Interviewer: The target is molybdopterin-guanine dinucleotide biosynthesis protein B from Pseudomonadota: MTCPVPILGFCAYGSGIGKTTLLVSLIPVLTRRRLRISVIKHAHHSFDIDHPGKDSYRLRESGAVQMLLGSRHRWALMTELSRIPNNPPEPGLDELLPHIDTSLIDLVIVEGFKHAAIPKIEVFRPSLNKPLLANEDSHIIAIASDGAVASQLPVLNLNDAEEIAAFILAWMQAQSATAKQCSAL

The starting minibinder is: MTTKEQLRENQIEGLKSSIKKLKKRKSERSKRVAKIFEKRLKAAERGELNANPYFTPENVRLILEEIRE

In silico complex, binder last:
């Protein structure tokens, strides 16, 4: 998997541990430091971007394989995988990443795909008594925790988005591919 | 303890454990990583919770190299 900008995952042992909550707090901090962010999220269930009754929903439900919707504020493309011949398998990160226009952004954040072979920060809450993924996954580079963790990795305060953002910026600068983008901050 | 004080104590406890593991490795890189964490530990004991001064790009690179070994 090749990407001209850094890719950083956020993983946890399971759902409900706090990945989305952390990212909602973290992204504004990164944006204030002038990073342009794209997010890839692993959705485990069916989803719609549009609401029932809207024109786009009606056109798409009428059998369209793709629905492209554009306005002055945004555009979106929805591809109905169940309507493609041979019913292709659920897309992985490798299939999703090419849809990100890396010319628009400085960093790709990935929520989920916990087994992907990309650099990742593990969100961890010791009180939940779940295994630490970092013990078995060498792609995890730091742990964002709300309690004590014994690890050789940096352990960051889960409730301190500024600390986590600073680690991410330092990590981006440590990679030769990102040095000139980090200098604009 | 307050929530802030509990977080500091948790960080100190975790840092001590990490330093102990690194010192058992006895390589030059493991010693350098342990020194980074020791400086962070002393700062946490003084009440400084911000990790930014200790996770410079150079230090992060060194830590990541240690993980790969």
């Amino acid at each position: 998997m090749t990407c001209p900008v850094p890719i950083l995952g956020f993983c946890a042992y399971g759902s409900g541990i706090g990945k989305t909550t952390l990212l909602v707090s973290l992204i504004p901090v990164l944006t204030r430091r002038r990073l342009r962010i794209s997010v890839i999220k692993h959705a485990h269930h069916s989803f719609d971007i549009d609401h029932p009754g809207k024109d786009s929903y009606r056109l798409r439900e009428s059998g369209a394989v793709q629905m492209l919707l554009g306005s002055r504020h945004r555009w979106a493309l929805m591809t109905e995988l169940s309507r493609i011949p041979n019913n292709p398998p659920e897309p992985g990160l490798d299939e999703l990443l090419p849809h990100i226009d890396t010319s628009l952004i400085d960093l790709v954040i990935v929520e989920g795909f916990k087994h992907a072979a990309i650099p990742k920060i593990e969100v961890f809450r010791p009180s939940l008594n779940k295994p630490l993924l970092a013990n078995e996954d060498s792609h995890i580079i730091a742990i964002a925790s709300d309690g004590a963790v014994a690890s050789q990795l940096p352990v960051l305060n889960l409730n301190d988005a500024e600390e986590i953002a600073a680690f991410i910026l330092a990590w981006m600068q440590a990679q030769s591919a990102t040095a000139k983008q980090c200098s604009a901050l | 303890m307050t929530t802030k004080e509990q977080l500091r104590e948790n960080q100190i406890e975790g840092l001590k454990s990490s330093i102990k593991k690194l010192k058992k490795r006895k390589s030059e890189r493991s010693k350098r990583v342990a020194k980074i964490f020791e400086k962070r530990l002393k700062a946490a004991e003084r009440g400084e919770l911000n990790a930014n001064p200790y996770f410079t790009p150079e230090n992060v690179r060194l830590i990541l190299e240690e993980i790969r070994e």

Designer: Every structure and binding outcome here is computed, and none is measured.

Interviewer: How does the E13K/F37I candidate stack up against the starting design on binding?

Designer: Behind it, by prediction. The substitutions reverse a charge in binder helix 1 and remove an aromatic ring from helix 2. Neither design docks convincingly, so contacts cannot explain the difference. The start remains the running best.

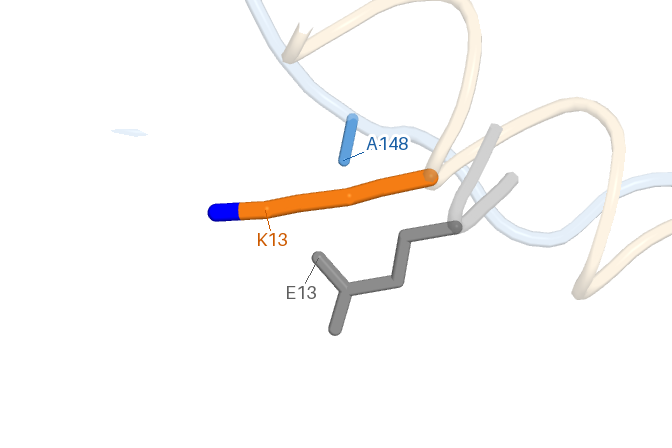
E13K is shown near target Ala148, with the old side chain gray, the new one orange and the target blue. The close-ups each come from a single predicted structure, whose polar contacts are dashed; some don't hold up in repeat predictions, and the text doesn't count them.

Interviewer: Does binding survive L7W/R68K intact?

Designer: Yes, and predicted binding improves. The binder now has a credible pose, in which Trp7 on helix 1 hydrogen-bonds to the backbone of target Ser145 and rests against Asp146, Leu156 and Asn157. Tryptophan offers both a broad ring and an NH donor, which leucine lacks. Binder Lys68, on helix 3, makes no lasting contact, so Trp7 looks the likelier contributor, though neither is tried alone. Both carry forward.

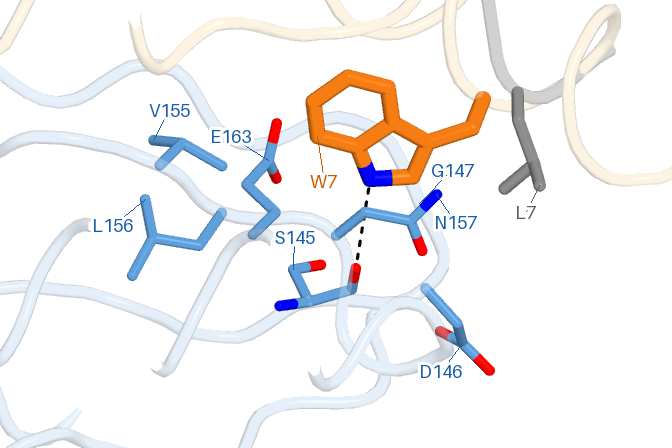
L7W is shown with target residues including Ser145, Asp146, Leu156 and Asn157.

Interviewer: Tell me whether P57V/L64W affects how the binder binds the target.

Designer: It seems to: modelled binding weakens sharply. In the running best, helix 3 sets Pro57 against target Ala170, Gln173 and Ala174, and Leu64 against target Ile141. The candidate has no reliable pose. Tryptophan may be too bulky here, or valine may fit poorly where proline's ring sits.

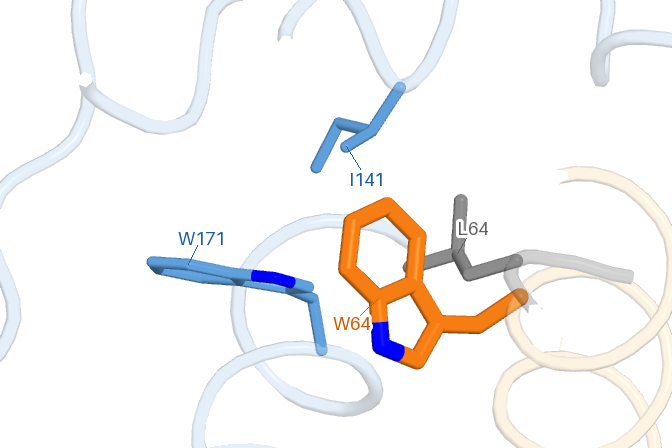
L64W is shown with target Ile141 and Trp171.

Interviewer: Does S18V disrupt the binder's association with the target?

Designer: No, association is predicted to improve. On binder helix 1, Ser18 hydrogen-bonds to the backbone of target Ser151, whereas valine nestles against Ser151 and Gln152. Binder Arg40 also gains a hydrogen bond to the backbone of target Val155, while binder Asn10, Gln11 and Leu22 lose some packing. A compact, branched side chain apparently suits this target loop, and Val18 stays.

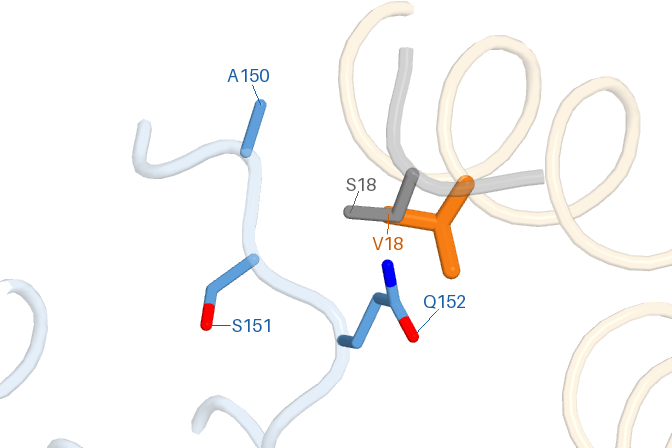
S18V is shown with target Ala150, Ser151 and Gln152.

Interviewer: How does R40K compare with the running best on binding?

Designer: It falls behind in the predictions. Arg40, on binder helix 2, reaches both the backbone of target Val155 and, through a salt bridge, Glu163. Lysine keeps the charge but holds neither, suggesting that arginine's reach and forked donor group matter. Binder Trp7 and Gln11 also lose contacts, and new ones from binder Ala51 and Asn52 do not compensate.

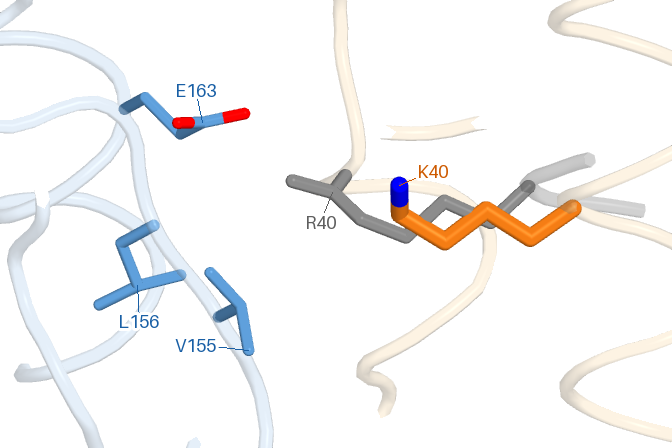
R40K is shown with target Val155, Leu156 and Glu163.

Interviewer: Does binding come through L64F intact?

Designer: No, it is expected to weaken greatly. Binder Leu64 lies against target Ile141, and with phenylalanine there the binder cannot be placed with confidence. Being hydrophobic is evidently not enough. The spot may have room for leucine but not a rigid aromatic ring, which would also fit the earlier tryptophan result.

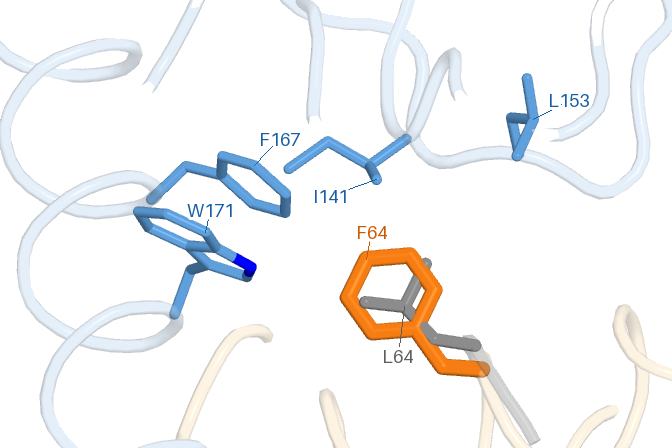
L64F is shown with target Ile141, Leu153, Phe167 and Trp171.

Interviewer: Tell me whether W7Y/L64Q affects binding.

Designer: It seems to: computed binding is much weaker. Binder Tyr7 touches target Asn157 and hydrogen-bonds to its backbone, but gives up tryptophan's bond to Ser145 and its wider packing. The binder's polar Gln64 only grazes target Ile141, Trp171 and Gln175, and binder Arg40 loses both partners. Either substitution could be responsible, and neither is kept.

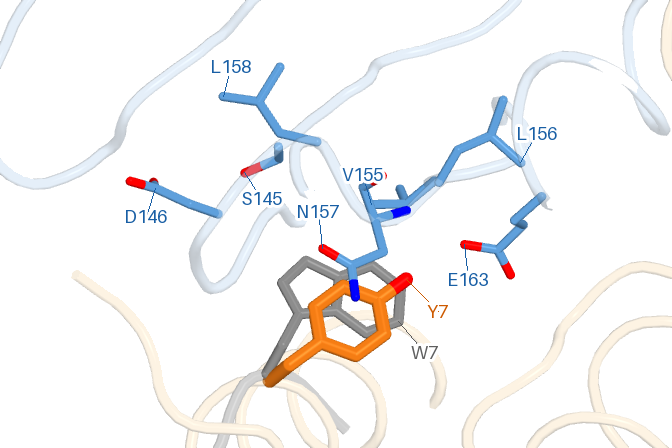
W7Y is shown with target residues including Ser145, Asp146 and Asn157.

Interviewer: Does W7Y/R40N disrupt association with the target?

Designer: Yes, severely, according to the prediction. No dependable pose emerges. Tyrosine probably covers less of the surface around target Ser145 and Leu156, while asparagine is shorter than arginine and has no charge to pair with target Glu163. Their effects cannot be separated here.

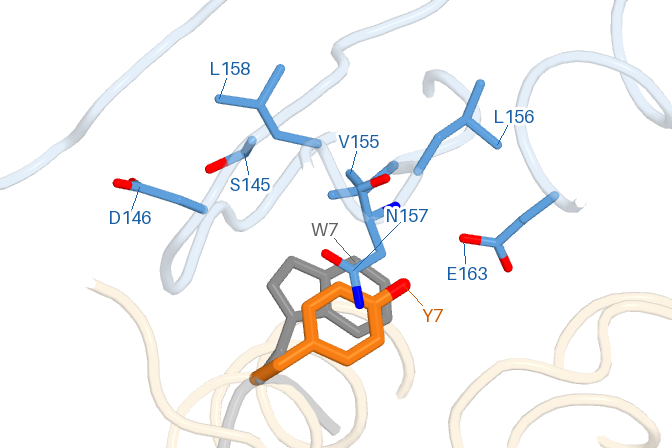
W7Y is overlaid on the earlier design's pose, near target residues including Ser145, Leu156 and Asn157.

Interviewer: How does K4Y/R25G stack up against the running best?

Designer: Behind it on predicted binding. Lys4, on binder helix 1, only brushes target Asn157 and Asp160, and tyrosine merely brushes Asn157. Arg25, in a binder loop, hydrogen-bonds to target Gln152; glycine loses that bond and may loosen the loop. Binder Pro57 also slips off target Ala174. The lost bond is a plausible cause, though not an isolated one.

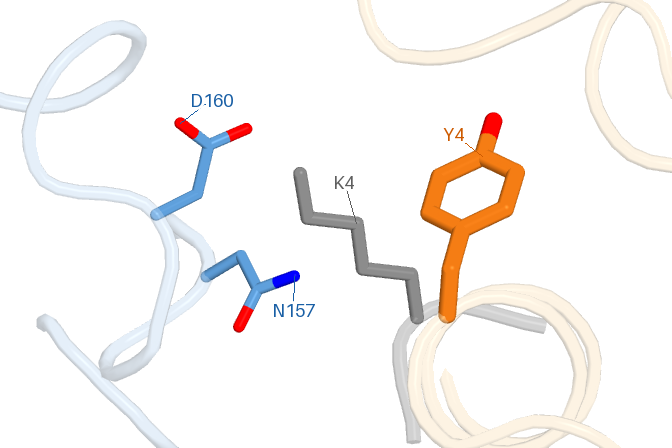
K4Y is shown with target Asn157 and Asp160.

Interviewer: Does binding survive V18A/R40H intact?

Designer: No, modelled binding drops steeply, and the binder's placement becomes uncertain. Alanine offers less surface than valine to target Ser151 and Gln152. Histidine, shorter than arginine and mostly neutral, is unlikely to span target Val155 and Glu163. Both changes may contribute.

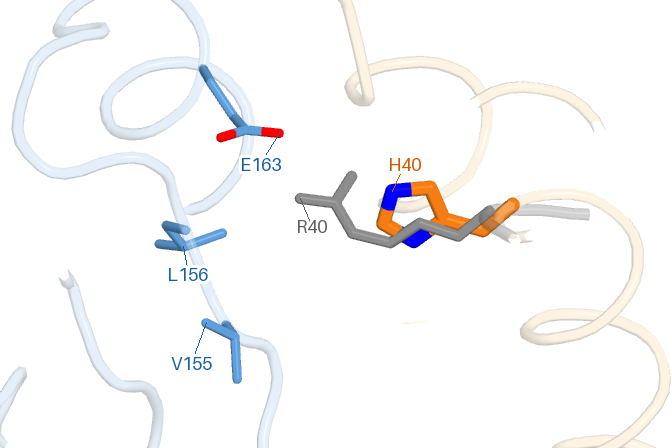
R40H is overlaid on the earlier design's pose, near target Val155, Leu156 and Glu163.

Interviewer: Tell me whether K4R/R61Q changes how well the binder binds.

Designer: It seems to: predicted binding weakens. Binder Arg4 gains a salt bridge to target Asp160. On binder helix 3, Arg61 skims target Ala174 and Thr178, and glutamine skims only Ala174. Some contacts appear elsewhere, but binder Arg40 loses its hydrogen bond and salt bridge, and binder Pro57 loses target Ala174. The new bridge may come at the cost of more useful contacts.

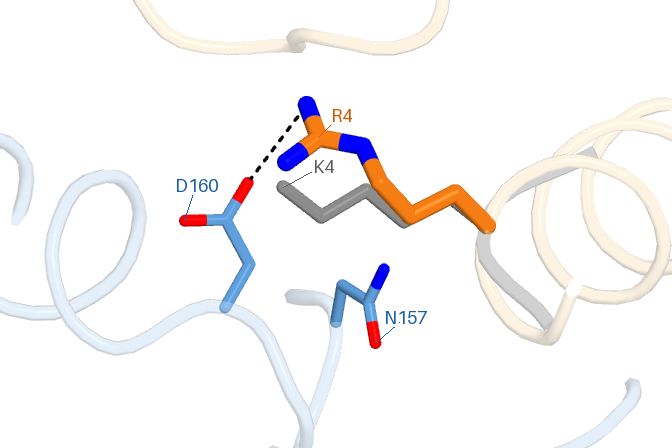
K4R is shown with target Asn157 and Asp160.

Interviewer: Does P53D disrupt the binder's association with the target?

Designer: No, computed association improves, making this the running best. Neither proline nor aspartate at this binder loop position keeps in touch with the target. Binder Ala51 gains packing against target Glu163, while binder Arg40 loses its backbone hydrogen bond but keeps its salt bridge. The loop may settle differently, but the contacts do not clearly explain the gain.

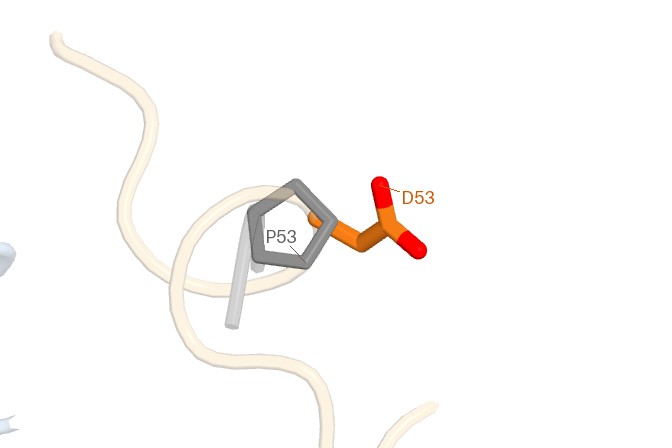
P53D is shown with no target residue close enough to draw.

Interviewer: How does W7Y/R40N stack up against this new running best?

Designer: Far behind it in the predictions, again without a trustworthy pose. It removes the binder tryptophan that bonds to target Ser145 and the arginine that pairs with target Glu163. Having Asp53 in the binder does not rescue the combination.

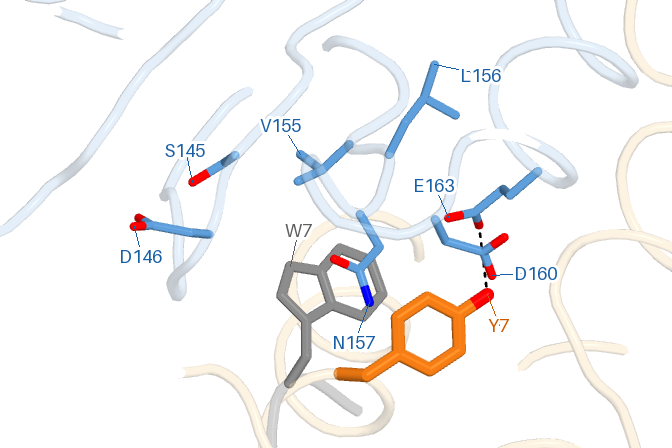
W7Y is shown with target residues including Ser145, Asp146, Val155 and Asn157.

Interviewer: Does binding hold up under V18L?

Designer: No, it is predicted to weaken. Binder Val18 touches target Ser151 and Gln152, while leucine keeps only Gln152. Binder Arg40 regains its bond to target Val155, but that is not enough. Taken with serine and alanine, this suggests the position favors valine's shape, branched close to the backbone, over simply more bulk.

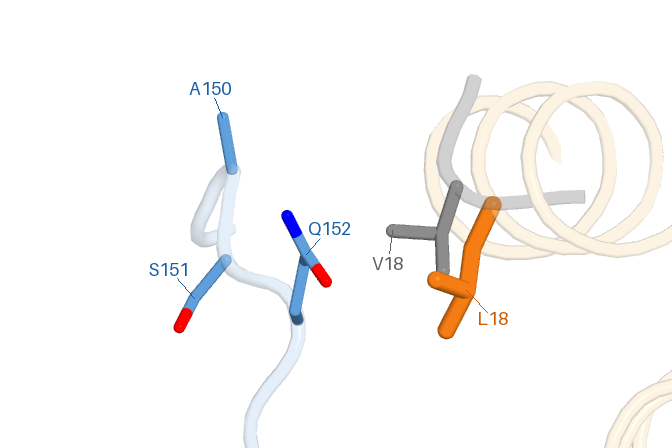
V18L is shown with target Ala150, Ser151 and Gln152.

Interviewer: Tell me whether S17E/N52K affects binding.

Designer: It seems to: modelled binding improves, and both substitutions are kept. On binder helix 1, Ser17 has no stable contact, and glutamate just reaches target Ala150. In the binder loop, Asn52 grazes target Ala166, and lysine loses even that. Binder Arg40 recovers its bond to the backbone of target Val155, but it does so with V18L too, so the contacts leave this gain largely unexplained.

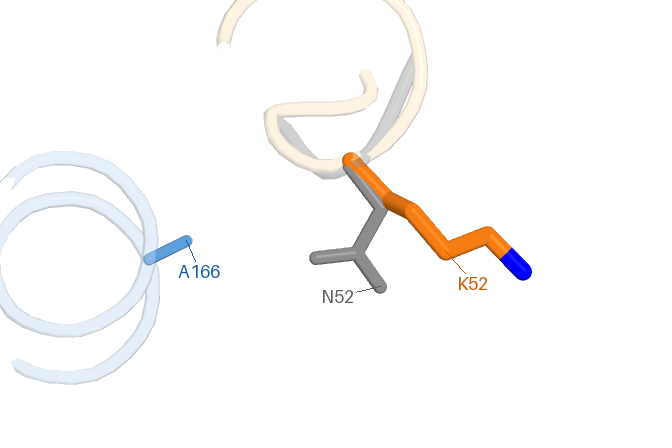
N52K is shown with target Ala166.

Interviewer: Which design comes out best overall?

Designer: The one carrying L7W/S17E/S18V/N52K/P53D/R68K, predicted to bind far better than the start: MTTKEQWRENQIEGLKEVIKKLKKRKSERSKRVAKIFEKRLKAAERGELNAKDYFTPENVRLILEEIKE

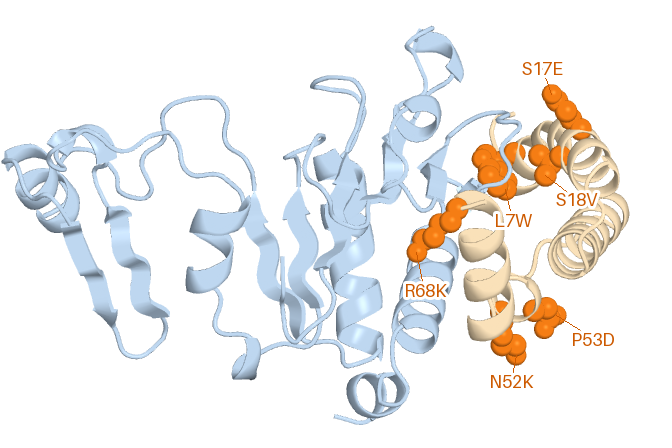
The final complex shows the target in pale blue and the binder in pale orange, with side chains that differ from the start as orange spheres.

Interviewer: What does this target want from a binder?

Designer: The predictions favor side chains that engage its exposed backbone. Binder Trp7 bonds to target Ser145 while covering Asp146 and Val155 through Asn157. Binder Arg40 bonds to target Val155 and pairs with Glu163, and every candidate that loses this salt bridge fares worse. A compact valine at binder position 18 fits target Ser151 and Gln152, while binder Gln11 and Arg25 add hydrogen bonds to target Gly147 and Gln152, respectively.

They also favor well-fitted nonpolar packing, with binder Leu64 against target Ile141 and binder Pro57 against the target helix around Ala170. In the final model, binder Phe55, Val60, Ile63 and Ile67 cover a patch including target Leu153, Pro154, Phe167 and Trp171, though those binder positions are never varied. Binder Phe37 meets target Gln152, and binder Lys4 pairs with target Asp160.

In the binder, the predictions argue against phenylalanine at 64, lysine at 40, and serine or leucine at 18. Tyrosine at 7, glycine at 25, valine at 57 and the other replacements at 18, 40 and 64 also look unfavorable, though that evidence comes only from paired substitutions.